The target is a TF-B3 domain-containing protein from Solanum.

Target sequence: MQKPWQIKKNLTHDEIVVGMLIIPFFEMFKYILRYWTLDVSKSLDNGCRVCVDMWDITEENIPKKYEVGSVWFRKLFNENFSLWSIELFKGRRLGVGDKIGIYWDPRSTTLVFKLLSQVDS

Starting minibinder sequence: DFSSYSLEEQIRVFFELGGGERADPEEFVNGLVDVFDLDFSDEQKATLISFLEARDYDAFFDYVLENA

Structure prediction before any mutation:
Amino acid sequence: MQKPWQIKKNLTHDEIVVGMLIIPFFEMFKYILRYWTLDVSKSLDNGCRVCVDMWDITEENIPKKYEVGSVWFRKLFNENFSLWSIELFKGRRLGVGDKIGIYWDPRSTTLVFKLLSQVDS
Amino acid sequence: DFSSYSLEEQIRVFFELGGGERADPEEFVNGLVDVFDLDFSDEQKATLISFLEARDYDAFFDYVLENA
């Protein structure tokens, strides 16, 4: 298996207020975009939403697959990318300073997410 | 699968998606080297940086592809 949690970050106030995860270009390309077709990657670059399937394995014995169409990427204006999931932010009650991990699984063409730690636990 | 494209195609997409015309040249060259695992010397990186500073993108791509 690939190295888990290739993308790890602590959530910022702005990410929580807006309900999005910000992923810088170098990490997005290195770990996610290079597995996508050119047409899909260019759609994202042109400002289109790109929906993806996502598994949440925070509780590894109770994996959760998010609703189809409810998780999507969109390009931001500064060569950053945003990942959107209302279900994730509300369902995991994500807060400022929480640490999360993400990787892309090319075999199943899904994102995999884990809440690694919470500040107010 | 993006990885099935030629190296030239991958680098050109990386430049386009990464805003190569707007990015800080040193950061962009270091990112390119890291993402594609290129074995470039400090002198080769400086040459690439100078091409980006001059906005000579044809020279930039030619140099990367010749030396990758």

All structures here are computed models, so every effect on binding is a prediction and not a measurement.

## Design 1: Leu17Arg/Arg22Lys

The predicted outcome of Leu17Arg/Arg22Lys for engagement of the target is a loss. In the parent, initially the starting sequence, Leu17 of the first helix packs against target Phe25, Phe29 and Asp45, while loop residue Arg22 forms a salt bridge with target Glu79. The variant has no reliable pose. Placing charge against aromatic rings may be costly, although the shorter lysine could also be responsible.

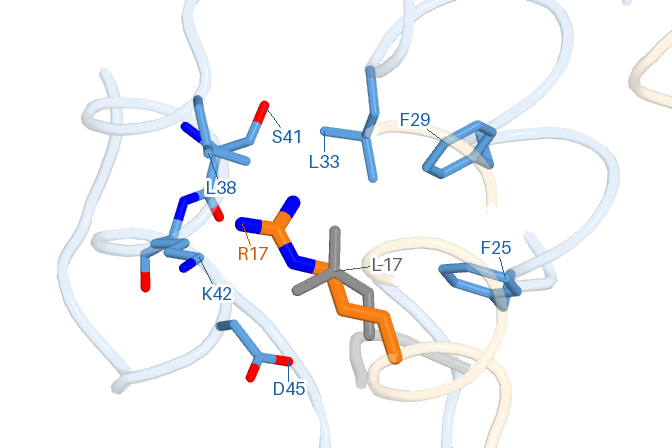
Leu17Arg near target Phe25, Phe29 and Asp45, with the old side chain gray, the new one orange and target residues blue. The close-ups each come from a single predicted structure, whose polar contacts are dashed; the text follows the consensus of the predictions, so the two can differ.

## Design 2: Arg22Asn

Arg22Asn makes the binder a worse predicted partner for the target, and no dependable pose emerges. Short, neutral asparagine cannot reproduce the salt bridge to target Glu79, which apparently outweighs any repulsion between arginine and nearby target Lys75.

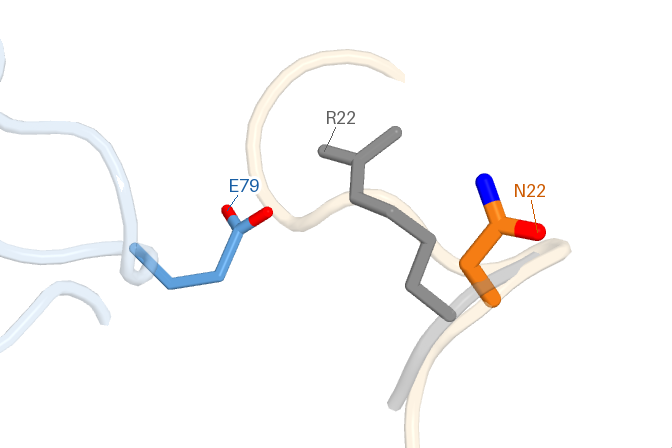
Arg22Asn and target Glu79.

## Design 3: Ala23Gln

Under Ala23Gln, the modelled interface becomes stronger. Alanine in this binder loop makes no consistent contact, whereas the longer glutamine grazes target Phe25, Phe26 and Glu79. Its reach may help, though such light contacts explain little. This design becomes the parent.

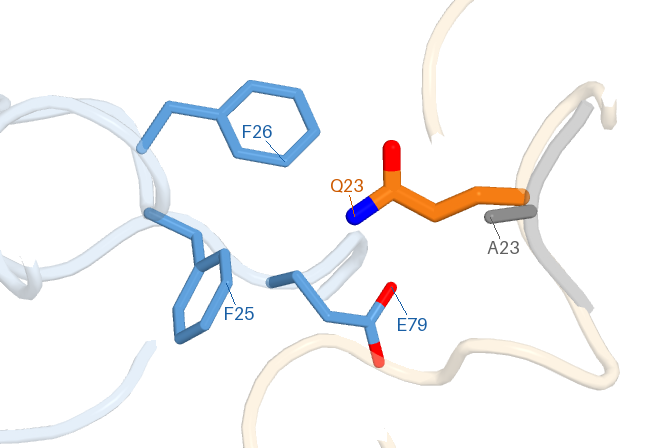
Ala23Gln beside target Phe25, Phe26 and Glu79.

## Design 4: Asp1Glu/Arg22His

For Asp1Glu/Arg22His, the computed outcome is a large loss, with no credible placement on the target. The parent's terminal Asp1 rests against target Tyr35, and glutamate lengthens it without changing its charge. Histidine is shorter than arginine and mostly neutral, so loss of the bridge to target Glu79 is a plausible, though unisolated, cause.

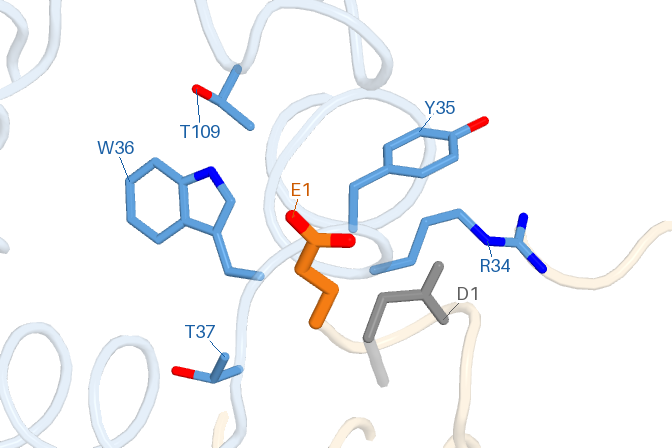
Asp1Glu near target Arg34, Tyr35 and Trp36.

## Design 5: Leu17Arg/Gln23Val

Leu17Arg/Gln23Val is expected to make the binder bind far worse, and its pose is unresolved. Arginine again replaces the leucine lying against target Phe25 and Phe29, while valine removes the glutamine that has just helped. Both losing designs with Arg17 carry a second edit, so the case against it remains circumstantial.

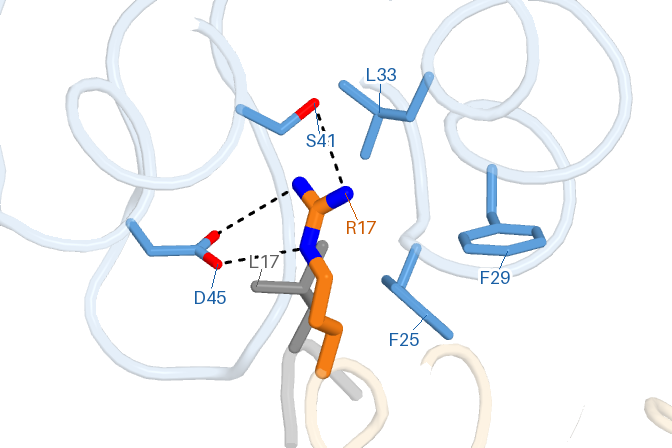
Leu17Arg with target Phe25, Phe29 and Asp45.

## Design 6: Phe2Leu/Val35Tyr

Under Phe2Leu/Val35Tyr, the predicted interface becomes neither clearly stronger nor weaker. In the binder's N-terminal loop, Leu2 still packs on target Phe29 and Arg34 but loses the backbone hydrogen bond to target Trp36. In its second helix, the new tyrosine packs on target Phe29 and Lys30 but lacks valine's backbone bond to target Arg34. Binder Leu17 and Phe36 also lose some aromatic packing. Both positions seem to tolerate another hydrophobic residue, and the parent is retained.

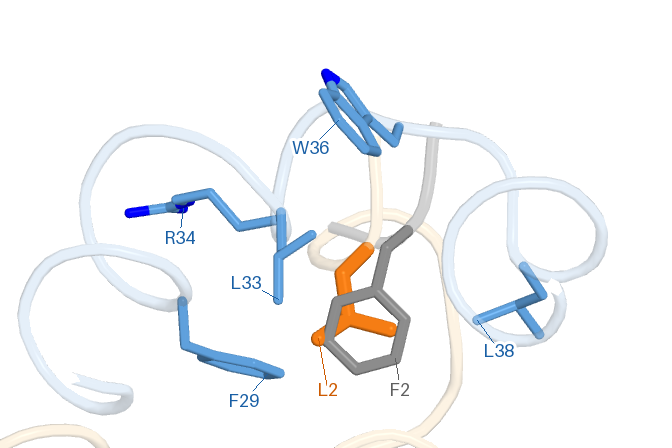
Phe2Leu among target Phe29, Arg34 and Trp36.

## Design 7: Gln10Leu/Gly31Gln

The outcome of Gln10Leu/Gly31Gln is a large predicted loss, leaving no trustworthy pose. In the binder's first helix, Gln10 only brushes target Phe29 and Arg34, and in its second, Gly31 only brushes target Phe26. These slight contacts do not explain the result, although a side chain at position 31 might crowd the target.

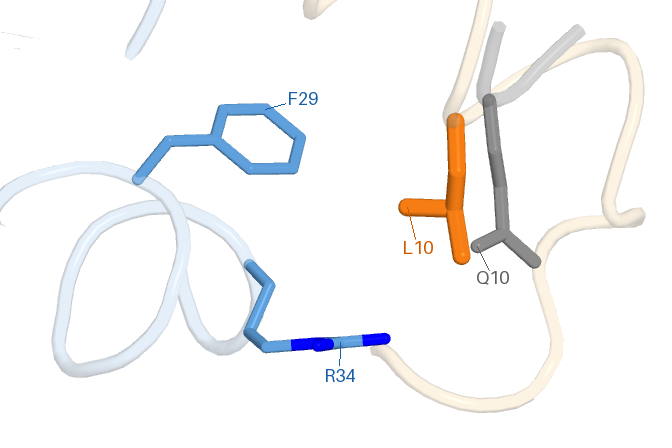
Gln10Leu near target Phe29 and Arg34.

## Design 8: Leu17Phe/Glu27Gln

Leu17Phe/Glu27Gln makes the binder bind better in the model. Phe17 keeps leucine's contacts with target Phe25 and Asp45, and trades Phe29 for Ser41 and Lys42. In the second helix, Gln27 skims target Phe26 just as glutamate does. Either the broader side chain or the removal of a charge could help, and both edits are carried forward.

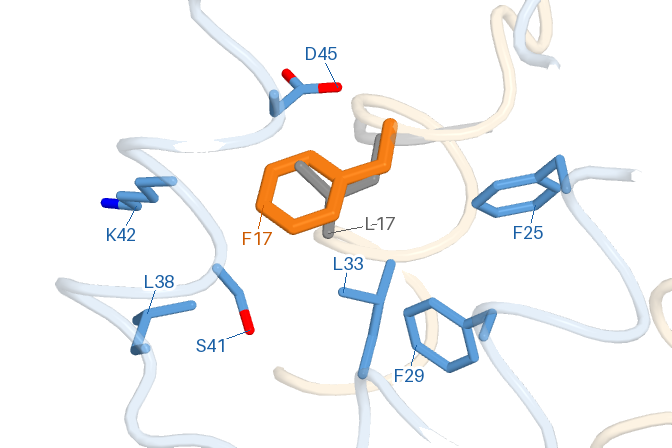
Leu17Phe with target Phe25, Ser41, Lys42 and Asp45.

## Design 9: Asp1Ser/Gly18Ala

Under Asp1Ser/Gly18Ala, the computed interface becomes stronger. Asp1 makes only glancing contacts in this parent, whereas Ser1 hydrogen-bonds to the backbone of target Arg34 and packs on target Tyr35. Neighbouring Phe2 gains packing and a backbone bond, suggesting a better seated N-terminus. In the first helix, Ala18 packs on target Phe25, which glycine scarcely reaches. Credit cannot be divided here, and both edits enter the parent.

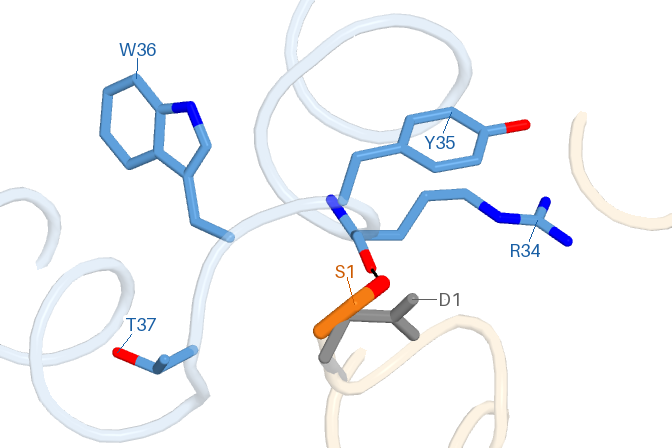
Asp1Ser beside target Arg34 and Tyr35.

## Design 10: Glu16Lys

The modelled outcome of Glu16Lys is a loss. Glu16, in the binder's first helix, lies at the edge of target Lys42. With the charge reversed, the binder adopts a different pose, in which Lys16 pairs with target Asp14. Repulsion from Lys42 may disfavor the original arrangement, and the new salt bridge evidently does not compensate.

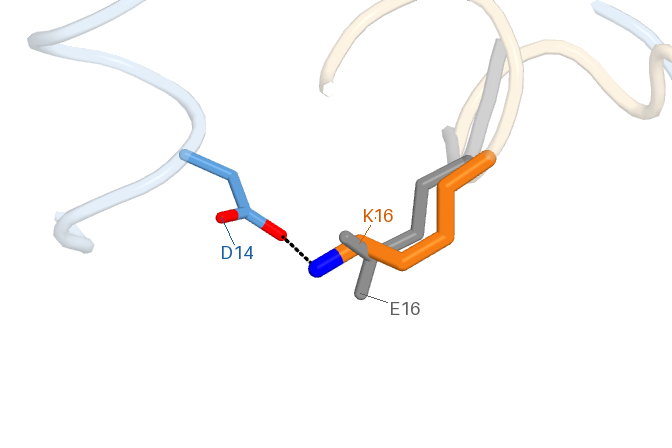
Glu16Lys and target Asp14, with the old binder laid onto the new pose.

## Design 11: Ser1Phe/Phe36Ile

Ser1Phe/Phe36Ile leaves the binder predicted to bind far worse, without a convincing pose. Phenylalanine lacks the hydroxyl with which Ser1 can bond to the backbone of target Arg34. Isoleucine replaces a second-helix ring that lightly touches target Phe29 and Arg34 and may also support the binder's own fold. Either edit could be responsible.

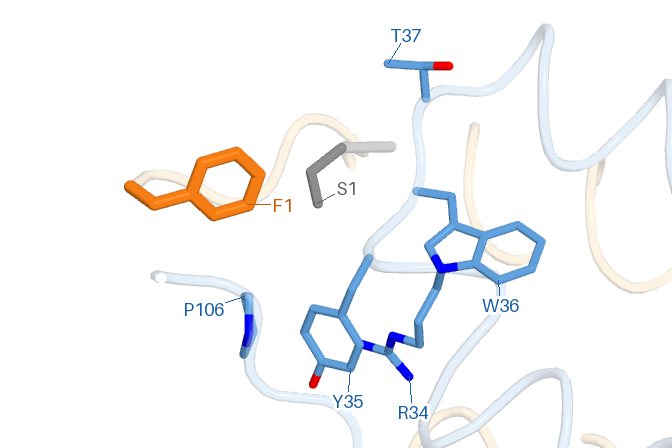
Overlay of Ser1Phe near target Arg34 and Tyr35.

## Design 12: Ala18Pro/Gln27Leu

Under Ala18Pro/Gln27Leu, the interface is expected to become much weaker. Yet Pro18 packs on target Phe25 and Glu79, Leu27 packs on target Phe26, and binder Glu16 gains a salt bridge to target Lys42. The added contacts do not account for the loss. Proline, which cannot donate a backbone hydrogen bond, may strain the first helix.

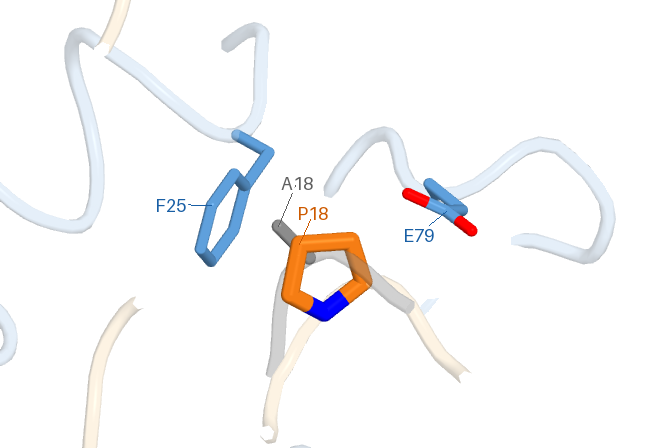
Ala18Pro with target Phe25 and Glu79.

## Design 13: Ala18Leu/Asp37Asn

For Ala18Leu/Asp37Asn, the predicted outcome is a large loss, and the binder cannot be placed with confidence. Leucine may be too bulky where Ala18 already meets target Phe25. Asparagine also removes the charge with which binder loop residue Asp37 bridges to target Lys30, so the two effects remain confounded.

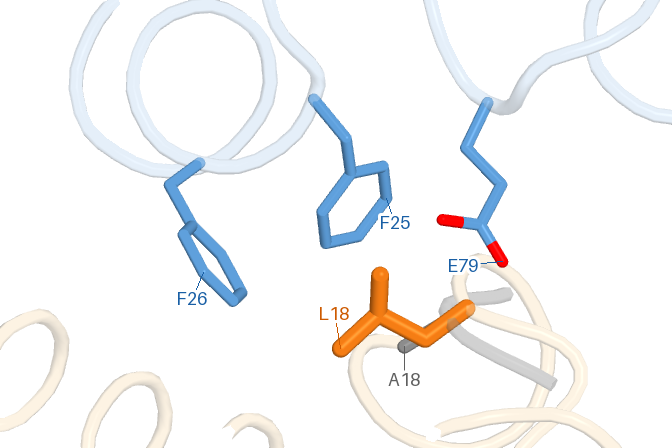
Ala18Leu near target Phe25, Phe26 and Glu79.

## Design 14: Val13Ala

Val13Ala makes the binder bind far worse by prediction, with no reliable pose. Val13 projects from the first helix onto target Phe29 and Leu38. Trimming it to a methyl group probably leaves a gap in this hydrophobic contact, and here the edit acts alone.

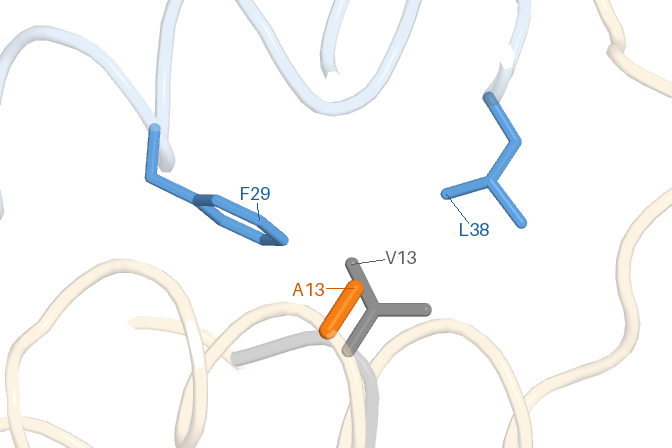
Val13Ala with target Phe29 and Leu38.

## Design 15: Phe2Ile/Phe17Leu

Under Phe2Ile/Phe17Leu, the modelled interface becomes stronger. Ile2 keeps the backbone bonds to target Arg34 and Trp36 and packs on Arg34 and Leu38, giving up Phe29, Leu33 and Ser41. The restored Leu17 covers target Phe25, Phe29 and Asp45, also a smaller area than its predecessor. Elsewhere, binder Glu16 bridges to target Lys42, and binder Phe36 gains packing on target Phe29 as Val13 loses it. The smaller side chains may together allow a better fit, and both are kept.

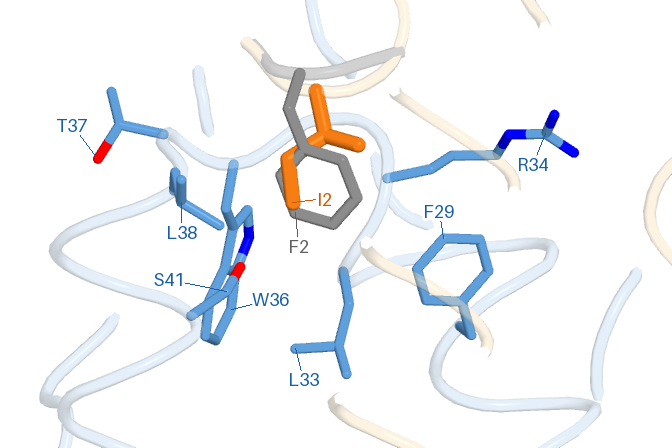
Phe2Ile among target Arg34, Trp36 and Leu38.

## Design 16: Ile2Phe/Glu16Ile

The computed outcome of Ile2Phe/Glu16Ile is a large loss, with the pose left uncertain. The ring returns beside target Arg34 and Leu38, while isoleucine cannot maintain the salt bridge to target Lys42. Because earlier parents accommodate Phe2, suspicion falls more on position 16, although that edit is not isolated.

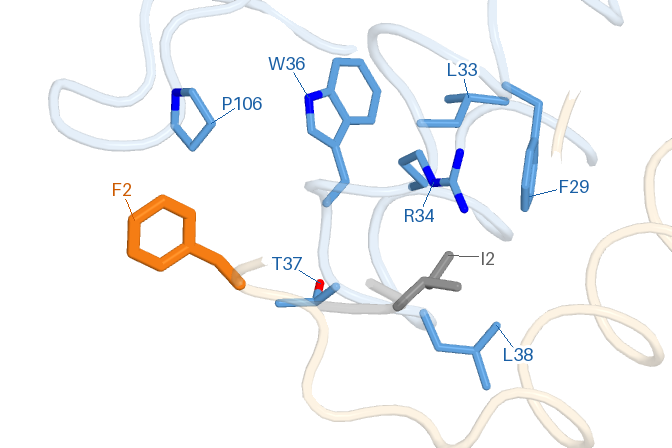
Overlay of Ile2Phe near target Arg34, Trp36 and Leu38.

## Design 17: Ala18Gly

Ala18Gly makes the binder a better predicted partner. Glycine gives up alanine's packing on target Phe25, and binder Leu17 loses target Phe29, but binder Gln23 now packs on target Glu79 and binder Phe28 on target Phe26. Removing the methyl group may let the following loop and helix settle closer. This reversion is carried forward, and it suggests that the gain in design 9 owes more to Ser1.

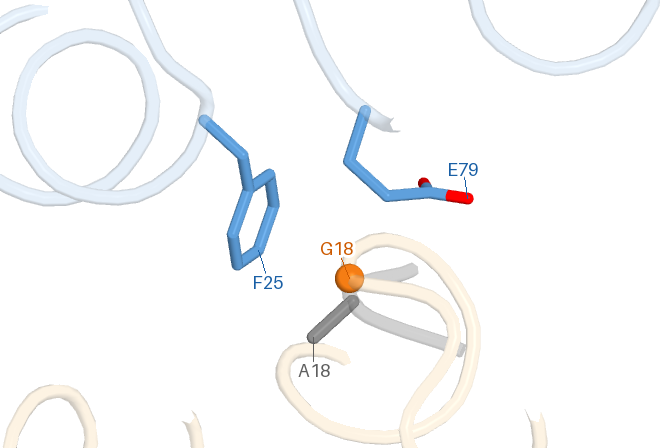
Ala18Gly beside target Phe25 and Glu79.

## Design 18: Ile2Glu

Under Ile2Glu, the predicted interface becomes much weaker, and no dependable pose remains. Ile2 packs on target Arg34 and Leu38 while its backbone bonds to Arg34 and Trp36. Despite the nearby arginine, a carboxylate probably suits this partly hydrophobic site poorly, whereas phenylalanine, leucine and isoleucine are all accommodated.

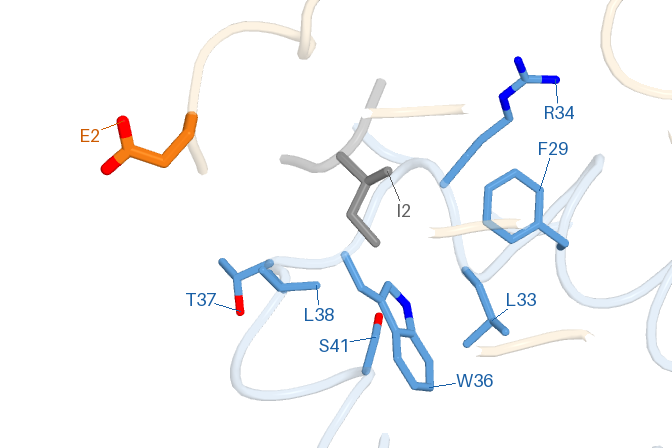
Overlay of Ile2Glu near target Arg34, Trp36 and Leu38.

## What the predictions favor

The best overall is design 17, which has a confidently modelled interface and is predicted to bind far better than the starting sequence. Its net edits are Asp1Ser/Phe2Ile/Ala23Gln/Glu27Gln.

Final sequence: SISSYSLEEQIRVFFELGGGERQDPEQFVNGLVDVFDLDFSDEQKATLISFLEARDYDAFFDYVLENA

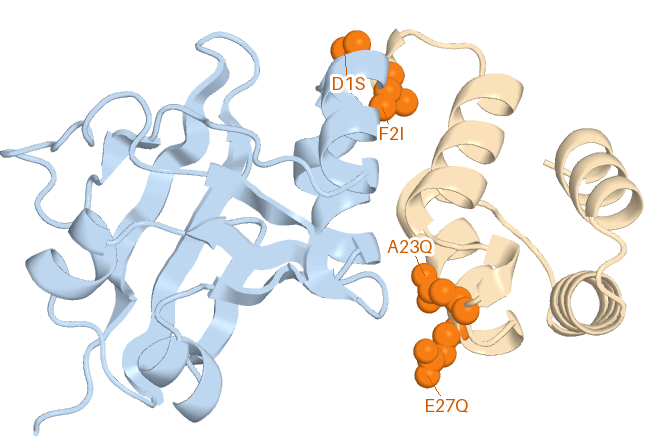
The final complex, with the target pale blue, the binder pale orange and side chains that differ from the start as orange spheres.

The predictions favor hydrophobic cover for target Phe25, Phe26, Phe29 and Leu38, supplied by binder Tyr5, Val13, Phe14, Leu17, Phe28, Val35 and Phe36. Of these, Val13 has the clearest support from an isolated edit. The binder's N-terminal loop forms backbone bonds with target Arg34 and Trp36, and fares best with a small polar residue at position 1 and a hydrophobic one at position 2.

Around this core, the models favor complementary charges, pairing binder Glu16 with target Lys42, binder Arg22 with target Glu79, and binder Asp34 with target Lys30, although Asp34 is never varied. Glycine is preferred at position 18 and glutamine at position 23. The edits to avoid are those that shrink Val13, put an acid at position 2, reverse the charge at position 16 or replace Arg22. On the weaker evidence of paired edits, arginine at position 17 and proline or leucine at position 18 are also disfavored.